# Editing a nanobody against a bacterial CYTH domain-containing protein

The target is a bacterial CYTH domain-containing protein.

Target sequence: MATNHEIEFKQMITASIYNKLQEKYFKDSVLFKQVNYYIDTPDFKLKEHRSALRIRVKDNQYEMTLKTPAKVGLLEYNYIVDIKPEMNLIISNDNLPDDIRQIIVEQFGVKDTTLSILGALTTYRQETKYKGDLLVLDKSEYFDTTDYELEFEVKDYNQGLQKFQSLLNELNLEHHQPLNKVQRFFKKKETLSNNIN

Starting nanobody, numbered sequentially along the chain: EVKLVESGGGLVQPGGSLRLSCAASGSDFTLSLMGWYRQTPGKQRDLVADIFSNGYTNYGDSVKGRFTISRDNTKNTVYLQMNSLKPEDTAVYYCYGLDFFGDEYWGQGTQVTVSS

Predicted starting complex, target first:
Amino acid sequence: MATNHEIEFKQMITASIYNKLQEKYFKDSVLFKQVNYYIDTPDFKLKEHRSALRIRVKDNQYEMTLKTPAKVGLLEYNYIVDIKPEMNLIISNDNLPDDIRQIIVEQFGVKDTTLSILGALTTYRQETKYKGDLLVLDKSEYFDTTDYELEFEVKDYNQGLQKFQSLLNELNLEHHQPLNKVQRFFKKKETLSNNIN
Amino acid sequence: EVKLVESGGGLVQPGGSLRLSCAASGSDFTLSLMGWYRQTPGKQRDLVADIFSNGYTNYGDSVKGRFTISRDNTKNTVYLQMNSLKPEDTAVYYCYGLDFFGDEYWGQGTQVTVSS
């Protein structure tokens, strides 16, 4: 199933501010863990086609998502799969959902037995309502990196921005929209690939 | 291949205005971030302004209140309106783009000179 993106604001925060927010706004919120396993070929054929494939592990379910380009934003193809992701797993093209397989094989030319797990992005997430919209607190771990992020998902851009800026002012933060988690993951992957001892 | 093509640079007097534009040619997708950096001889490139595809903007401290960035996502084009220009704004201005994966794209640069 393909969807367009939603309105959200993001702010990178420190561990200290993360702990403060967790206590003040998320004290009674359920903390849940999700792990995104990103999949590509050794020569990054999916990335070459501006596409990302992942399996998300949450609540003992495996959700495969393919993101592909659109004129505005991205298209998403989401399926529950029986593929349990683990490091070094090779993913057979025959085990992919039909429309994901058709895109990867026919449009991208990806040979069978070349898709594998690149790495994992682990997110510890809490959610709450803030002034009628969804406030999200994330701790993310990928490779040797840990970072912290506050997100605000809103229905109206201008009202949402005002609400989010009011919260950041309380925290003595100036709003700076960061790179998204996928961008941070792949930039870190590239940095690690370019390091030479 | 995505290529960033700048226009609008030139010579202007202090206090004047200039408008830069940059189009991403060869792209059939929206860049997640577009913007402008500038460089003076012997220094690193500094952020002037950038703008995400959702319209959120960041500005360097020295240009806040004087410069305005905007974009047209359907044309993959970014604009920089530069008002109240100062001699210190003299630099080569580079168009910058970032895709969904964090891959960076740079223009060839356009000279802006603020001089009487």
């Amino acid at each position: 199933m393909a969807t367009n993106h939603e309105i959200e604001f993001k702010q990178m925060i420190t561990a200290s501010i993360y702990n403060k927010l967790q206590e003040k706004y998320f004290k009674d919120s359920v903390l849940f863990k999700q792990v995104n396993y990103y999949i590509d070929t050794p020569d990054f054929k999916l990335k070459e086609h501006r596409s990302a494939l992942r399996i998300r592990v949450k609540d003992n379910q495996y959700e495969m998502t393919l993101k592909t380009p659109a004129k505005v934003g991205l298209l998403e193809y989401n399926y529950i799969v029986d593929i349990k992701p683990e490091m070094n797993l090779i993913i057979s093209n025959d085990n992919l959902p039909d429309d994901i397989r058709q895109i990867i094989v026919e449009q991208f030319g990806v040979k069978d037995t070349t898709l594998s797990i690149l790495g994992a992005l682990t997110t510890y997430r809490q959610e709450t309502k803030y002034k009628g919209d969804l406030l999200v607190l994330d701790k993310s771990e990928y490779f040797d990196t840990t970072d912290y992020e506050l997100e605000f998902e809103v229905k109206d851009y201008n009202q949402g921005l005002q609400k989010f800026q009011s919260l950041l002012n309380e925290l003595n933060l100036e709003h700076h929209q960061p790179l998204n988690k996928v961008q941070r993951f792949f930039k870190k992957k590239e940095t690690l690939s370019n390091n030479i001892n | 291949e995505v290529k960033l093509v700048e226009s609008g640079g030139g010579l202007v007097q202090p206090g004047g205005s200039l408008r830069l534009s940059c189009a991403a040619s060869g792209s059939d997708f929206t860049l997640s971030l577009m913007g402008w950096y500038r460089q003076t001889p012997g220094k690193q490139r500094d952020l002037v302004a950038d703008i995400f595809s959702n319209g959120y903007t960041n500005y360097g401290d020295s240009v806040k209140g004087r410069f305005t960035i905007s974009r047209d996502n359907t044309k993959n084009t970014v604009y920089l309106q530069m008002n109240s220009l100062k001699p210190e704004d003299t630099a080569v201005y580079y168009c910058y783009g970032l895709d969904f994966f964090g891959d960076e794209y740079w223009g060839q640069g356009t000279q802006v000179t603020v001089s009487s």

All structures and binding outcomes here come from computation, not from experiment.

## CDR3 and CDR1 near the target's Arg50 and Gln183

Problem 1. The binder's Phe100, in CDR3, rests against the target's Ala52, Leu74 and Val182. What does the edit Phe100Tyr do?

Solution. Predicted binding is about unchanged, so the starting sequence remains the working design. Tyrosine keeps Leu74 and Val182, loses Ala52 and hydrogen-bonds to the target's Lys67, apparently an even trade.

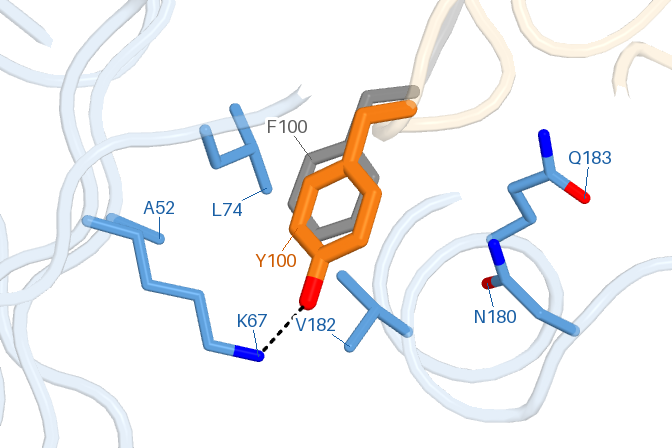
Phe100Tyr near the target's Lys67, Leu74 and Val182, with the old side chain gray, the new one orange and target residues blue. Only one of the repeated predictions is pictured each time, with dashes for its possible hydrogen bonds; only those that persist from model to model count as bonds in the text.

Problem 2. Ser32, in the binder's CDR1, hydrogen-bonds to the target's Gln183. How does Ser32Gly fare?

Solution. It is a poorer predicted binder, with no reliable pose. Glycine has no side chain to offer Gln183 and may also loosen the loop.

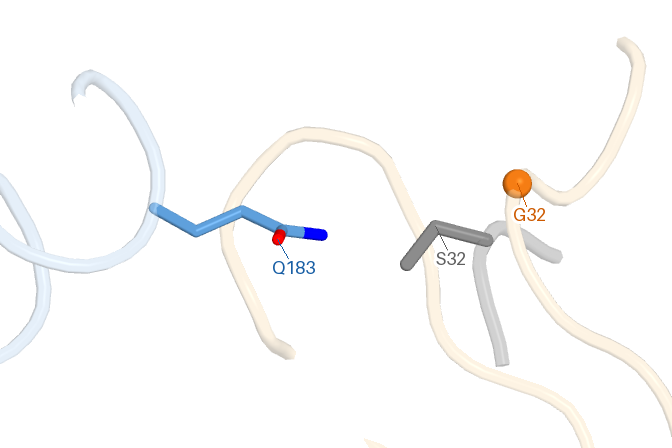
Ser32Gly beside the target's Gln183.

Problem 3. The binder's Phe101, in CDR3, lies against the target's Lys47, Arg50, Ser51, Ala52 and Phe186. What follows from Phe101Glu?

Solution. The result is a poorer predicted binder whose placement is uncertain. Despite the basic residues nearby, an acid probably cannot replace the ring's broad packing.

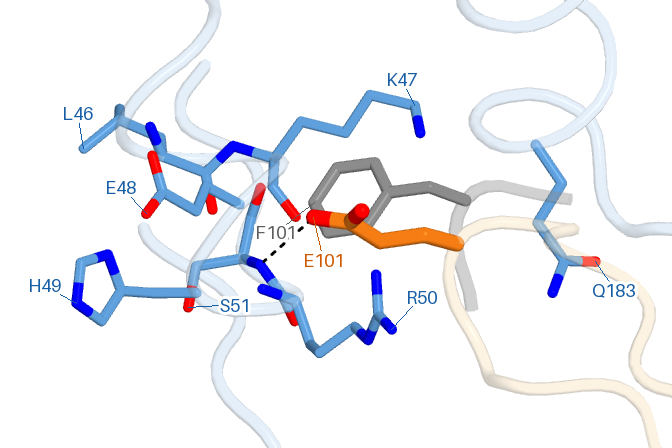
Phe101Glu near the target's Lys47, Arg50 and Ser51.

Problem 4. What about Phe101Ser, which puts a small, neutral side chain against that same target patch?

Solution. This too is a poorer predicted binder, without a dependable pose. Both substitutions suggest that the site needs nonpolar bulk.

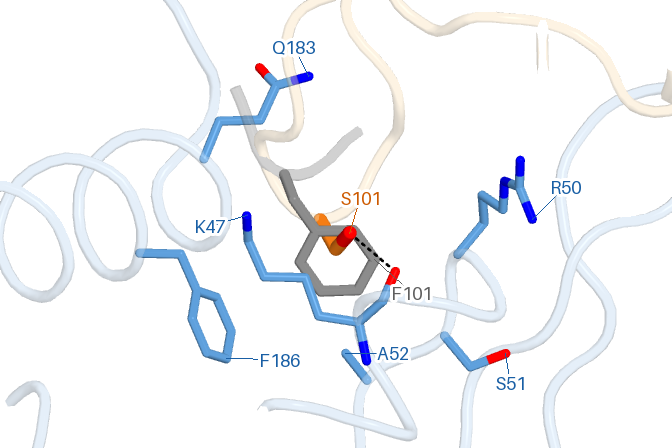
Phe101Ser near the target's Arg50, Ala52 and Phe186.

Problem 5. The binder's Gly102, in CDR3, only grazes the target's Gln183 and Lys187. What does Gly102Glu do?

Solution. It gives a poorer predicted binder that cannot be placed with confidence. A long, charged side chain may fit badly beside this target helix.

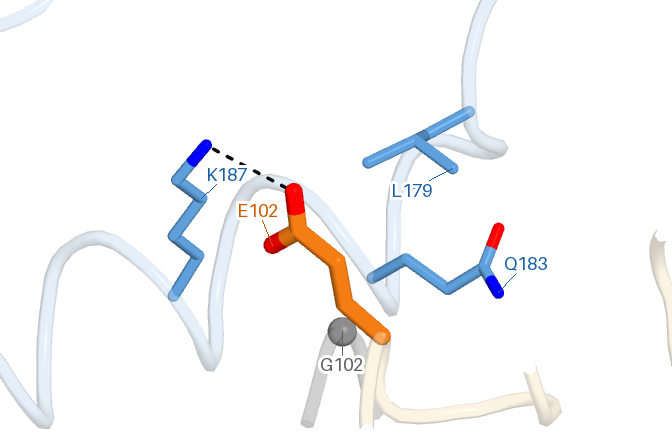
Gly102Glu near the target's Gln183 and Lys187.

## CDR2 near the target's Gln177, and CDR3 near its Lys47

Problem 6. Asn58, in the binder's CDR2, brushes the target's His175, His176 and Gln177. How does Asn58His compare?

Solution. It is a comparable predicted binder and is not kept. The histidine leans on His176, and the binder's Asn54 and Gly55 gain hydrogen bonds to the target's Glu8 backbone and Tyr157, respectively. These additions bring no clear benefit.

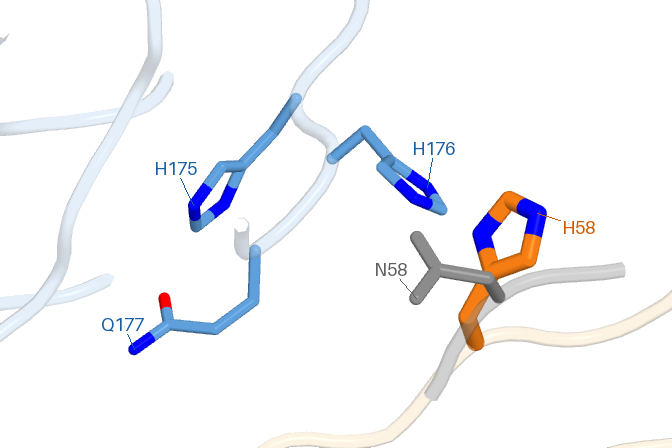
Asn58His beside the target's His175, His176 and Gln177.

Problem 7. The binder's Gly102 still makes only faint contact with the target's Gln183 and Lys187. What happens with Gly102Thr?

Solution. Predicted binding stays about level, and glycine remains. Threonine reaches the target's Phe186, and the binder's Thr30 gains a backbone hydrogen bond with the target's Lys71. Losses elsewhere, including the salt bridge from the binder's Asp99 to the target's Arg50, may cancel these gains.

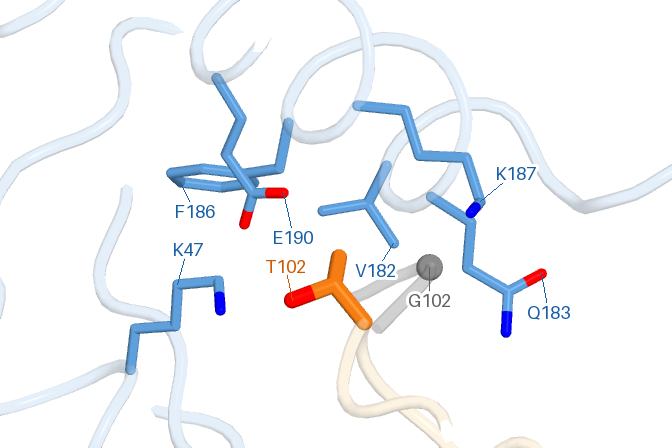
Gly102Thr near the target's Gln183, Phe186 and Lys187.

Problem 8. The binder's Asp103, in CDR3, forms a salt bridge with the target's Lys47 and sits near its Glu190. What does Asp103Thr do?

Solution. It is a far better predicted binder and becomes the working design. Threonine hydrogen-bonds to Lys47, and the binder's Asp28 and Phe100 gain backbone hydrogen bonds to the target's Lys71 and Asn180, although Asp99 loses its salt bridge. Relief from repulsion by Glu190 probably outweighs the lost charge pairs.

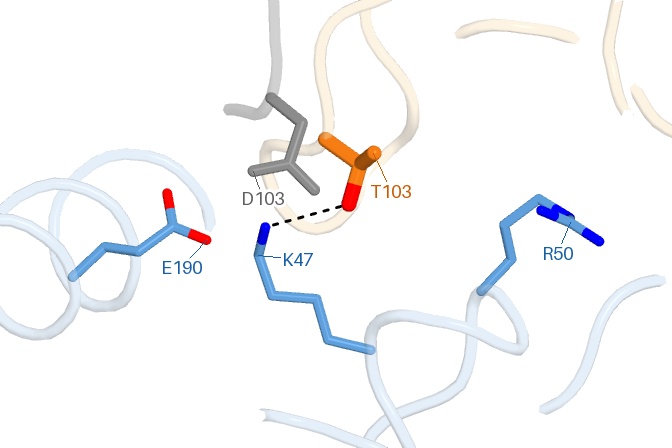
Asp103Thr near the target's Lys47 and Glu190.

Problem 9. In the working design, CDR2's Asn54 hydrogen-bonds to the backbone of the target's Glu8. How does Asn54Gln fare?

Solution. This better predicted binder is carried forward. Glutamine makes no lasting target contact, but the binder's Tyr56 leaves the target's His175, takes over the Glu8 bond and meets Tyr157. The binder's Asn58 also bonds to the target's Gln177 backbone. The gain seems to come from these neighbours resettling.

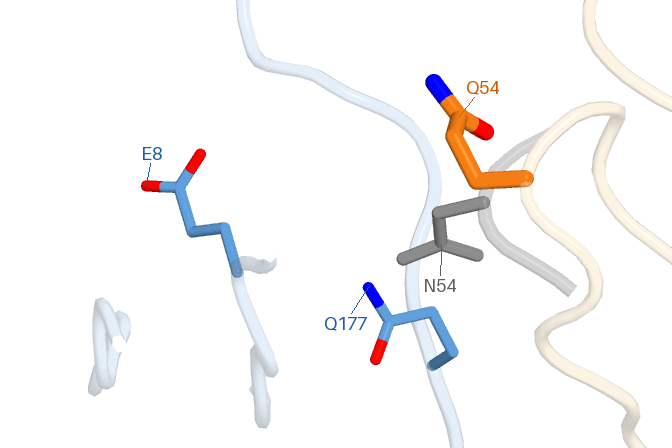
Asn54Gln near the target's Glu8 and Gln177.

Problem 10. The binder's Phe100 now only skims the target's Leu74, Asn180, Val182 and Gln183. What follows from Phe100Arg?

Solution. The design is a much poorer predicted binder. Arginine meets Leu74 and bonds to the target's Arg50 backbone, but the binder's Phe29 and Phe101 lose the target's Pro69 and Lys67, respectively. A positive charge near Arg50 and Lys67 plausibly disturbs the fit.

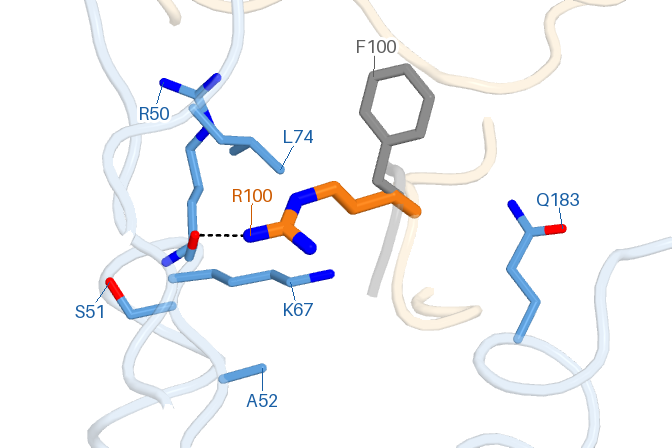
Phe100Arg near the target's Arg50, Lys67 and Leu74.

Problem 11. The binder's Asn58 now lies against the target's His176 and Gln177, hydrogen-bonding to both. What does Asn58Thr do?

Solution. It yields a far poorer predicted binder. Threonine retains only slight contact with His176, probably because its short, branched side chain cannot reach the same partners.

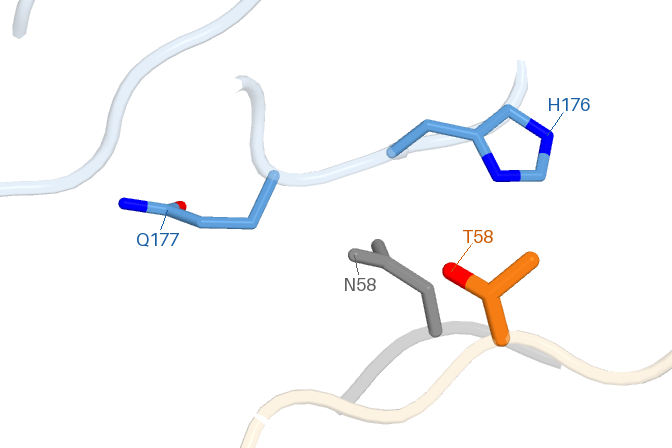
Asn58Thr beside the target's His176 and Gln177.

Problem 12. The binder's Gly102 lightly touches the target's Lys47, Gln183 and Lys187. How does Gly102Trp compare?

Solution. It is a much poorer predicted binder, even though tryptophan presses against the target's Lys47, Val182, Gln183 and Phe186. The binder's Phe29 loses the target's Pro69, hinting that the bulk shifts the nanobody. Of the replacements tried here, only the compact threonine is tolerated.

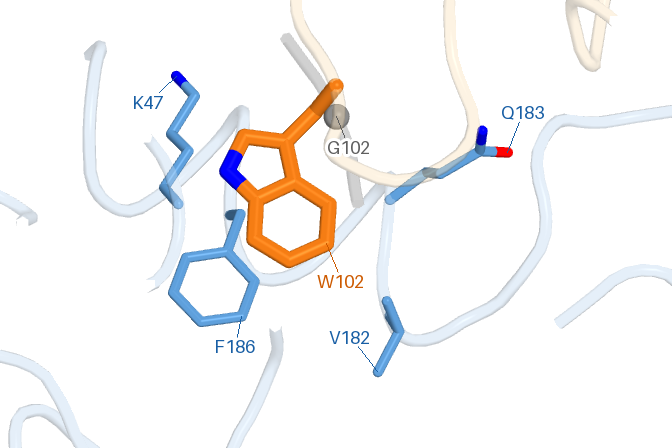
Gly102Trp near the target's Lys47, Val182, Gln183 and Phe186.

## The three loops around the target's Lys47, Gln177 and Gln183

Problem 13. The binder's Thr103 now makes only a glancing contact with the target's Lys47. What happens with Thr103Lys?

Solution. The two are similar predicted binders, so threonine stays. Lysine merely brushes the target's Lys47 and Glu48. This suggests that the earlier gain owes more to removing aspartate than to threonine itself.

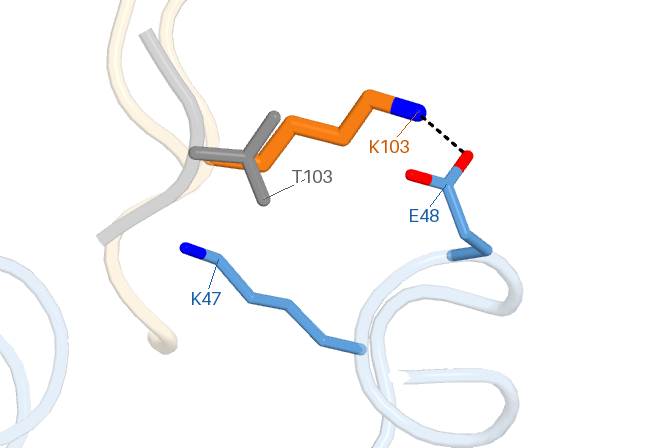
Thr103Lys near the target's Lys47 and Glu48.

Problem 14. The binder's Ser32 hydrogen-bonds to the target's Gln183. What does Ser32Asp do?

Solution. It makes a better predicted binder, which becomes the working design. Aspartate keeps the Gln183 bond, while the binder's Phe100, Phe101 and Thr103 engage the target's Asn180, Val182 and Lys47, respectively. A carboxylate may hold the glutamine's amide more firmly and so steady CDR3.

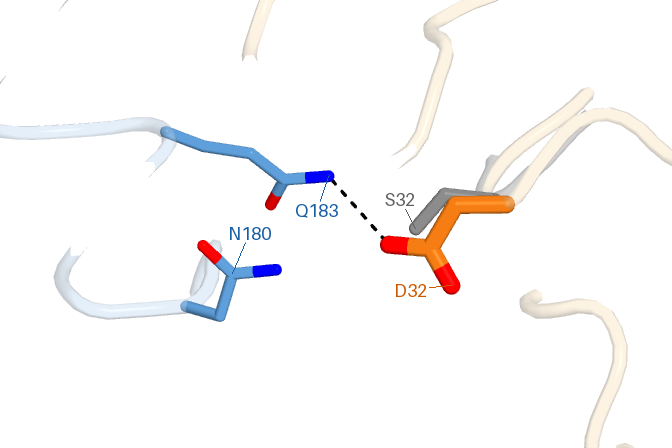
Ser32Asp near the target's Asn180 and Gln183.

Problem 15. The binder's Asn58 sits against the target's His176 and Gln177 and bonds to the latter's backbone. How does Asn58Gln fare?

Solution. It is a far poorer predicted binder. The backbone bond survives, but the packing goes, and the binder's Tyr56 trades the target's Glu8 and Tyr157 for Leu161 and His175. The extra methylene probably pushes CDR2 out of position.

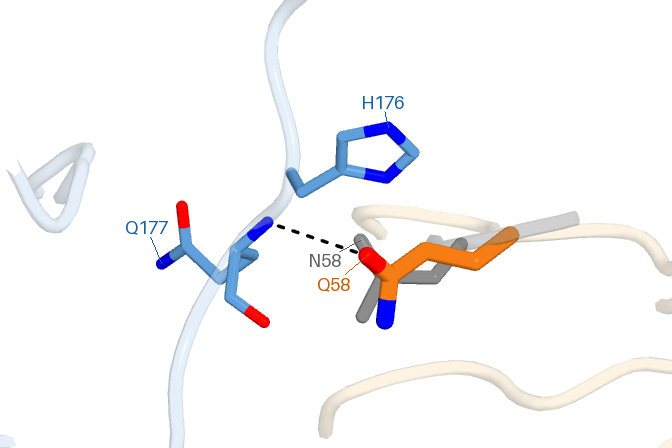
Asn58Gln beside the target's His176 and Gln177.

Problem 16. The binder's Phe100 now rests on the target's Gly73 and Leu74, with its backbone bonded to Asn180. What follows from Phe100Asp?

Solution. Predicted binding hardly changes, and phenylalanine is retained. Aspartate only grazes the target's Leu74, Asn180 and Gln183. The ring therefore seems dispensable, perhaps because an acid suits the basic surroundings that disfavor arginine.

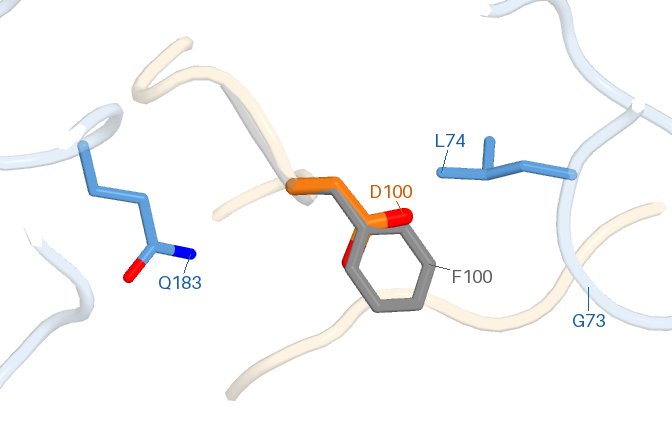
Phe100Asp near the target's Gly73, Leu74 and Gln183.

Problem 17. Phe52, in the binder's CDR2, lies against the target's Gln177. What does Phe52Ile do?

Solution. The outcome is a much poorer predicted binder with no trustworthy pose. Isoleucine is also hydrophobic, but likely cannot cover the glutamine as a flat ring does.

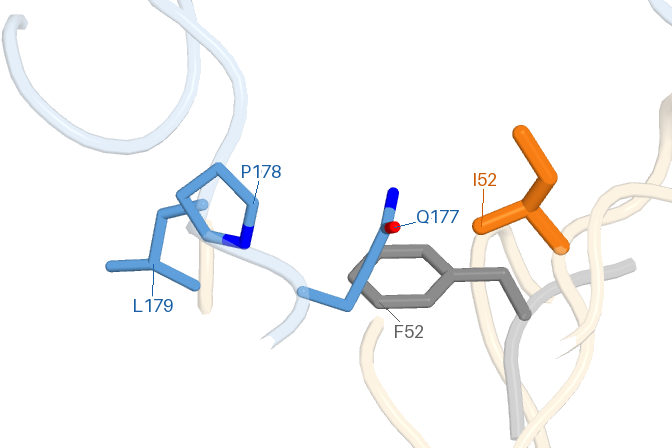
Phe52Ile near the target's Gln177, Pro178 and Leu179.

Problem 18. The binder's Leu98, in CDR3, nestles against the target's Leu179 and Gln183. How does Leu98Thr compare?

Solution. It is a roughly equal predicted binder and is not adopted. Threonine has little contact with either residue, and the binder's Thr30 and Phe100 lose hydrogen bonds. New packing by the binder's Phe101 on the target's Lys47 and Phe186 may compensate.

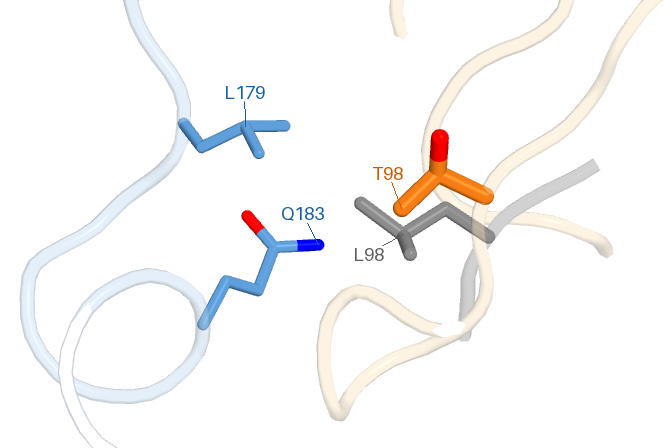
Leu98Thr near the target's Leu179 and Gln183.

## What the target wants from a binder

The best design is Ser32Asp/Asn54Gln/Asp103Thr, a far better predicted binder than the start, with a confidently modelled interface.

Final sequence: EVKLVESGGGLVQPGGSLRLSCAASGSDFTLDLMGWYRQTPGKQRDLVADIFSQGYTNYGDSVKGRFTISRDNTKNTVYLQMNSLKPEDTAVYYCYGLDFFGTEYWGQGTQVTVSS

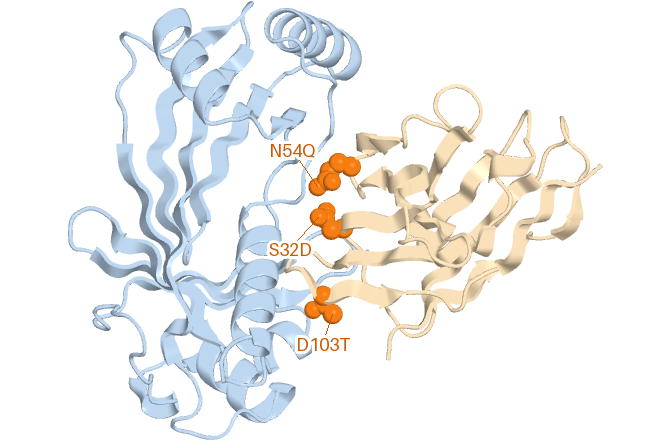
The whole final complex, with the target pale blue, the binder pale orange and the side chains that differ from the start as orange spheres.

The predictions favor keeping two aromatic anchors on the binder: Phe101 against the target's Arg50, Ser51 and Ala52, and Phe52 against its Gln177. Binder position 32 needs a hydrogen-bonding partner for the target's Gln183, with aspartate the best tried. In CDR2, they favor Asn58 beside the target's His176 and Gln177, and Gln54, which appears to let the binder's Tyr56 settle against the target's Glu8 and Tyr157.

Binder position 103 does best without a negative charge near the target's Glu190, and position 102 with glycine or compact threonine. Position 98 accepts leucine or threonine, and position 100 an aromatic ring or aspartate.

On the binder, the predictions argue against glycine at 32, isoleucine at 52, threonine or glutamine at 58, arginine at 100, glutamate or serine at 101, and glutamate or tryptophan at 102. Added contacts alone do not promise better predicted binding, particularly when neighbouring residues lose theirs.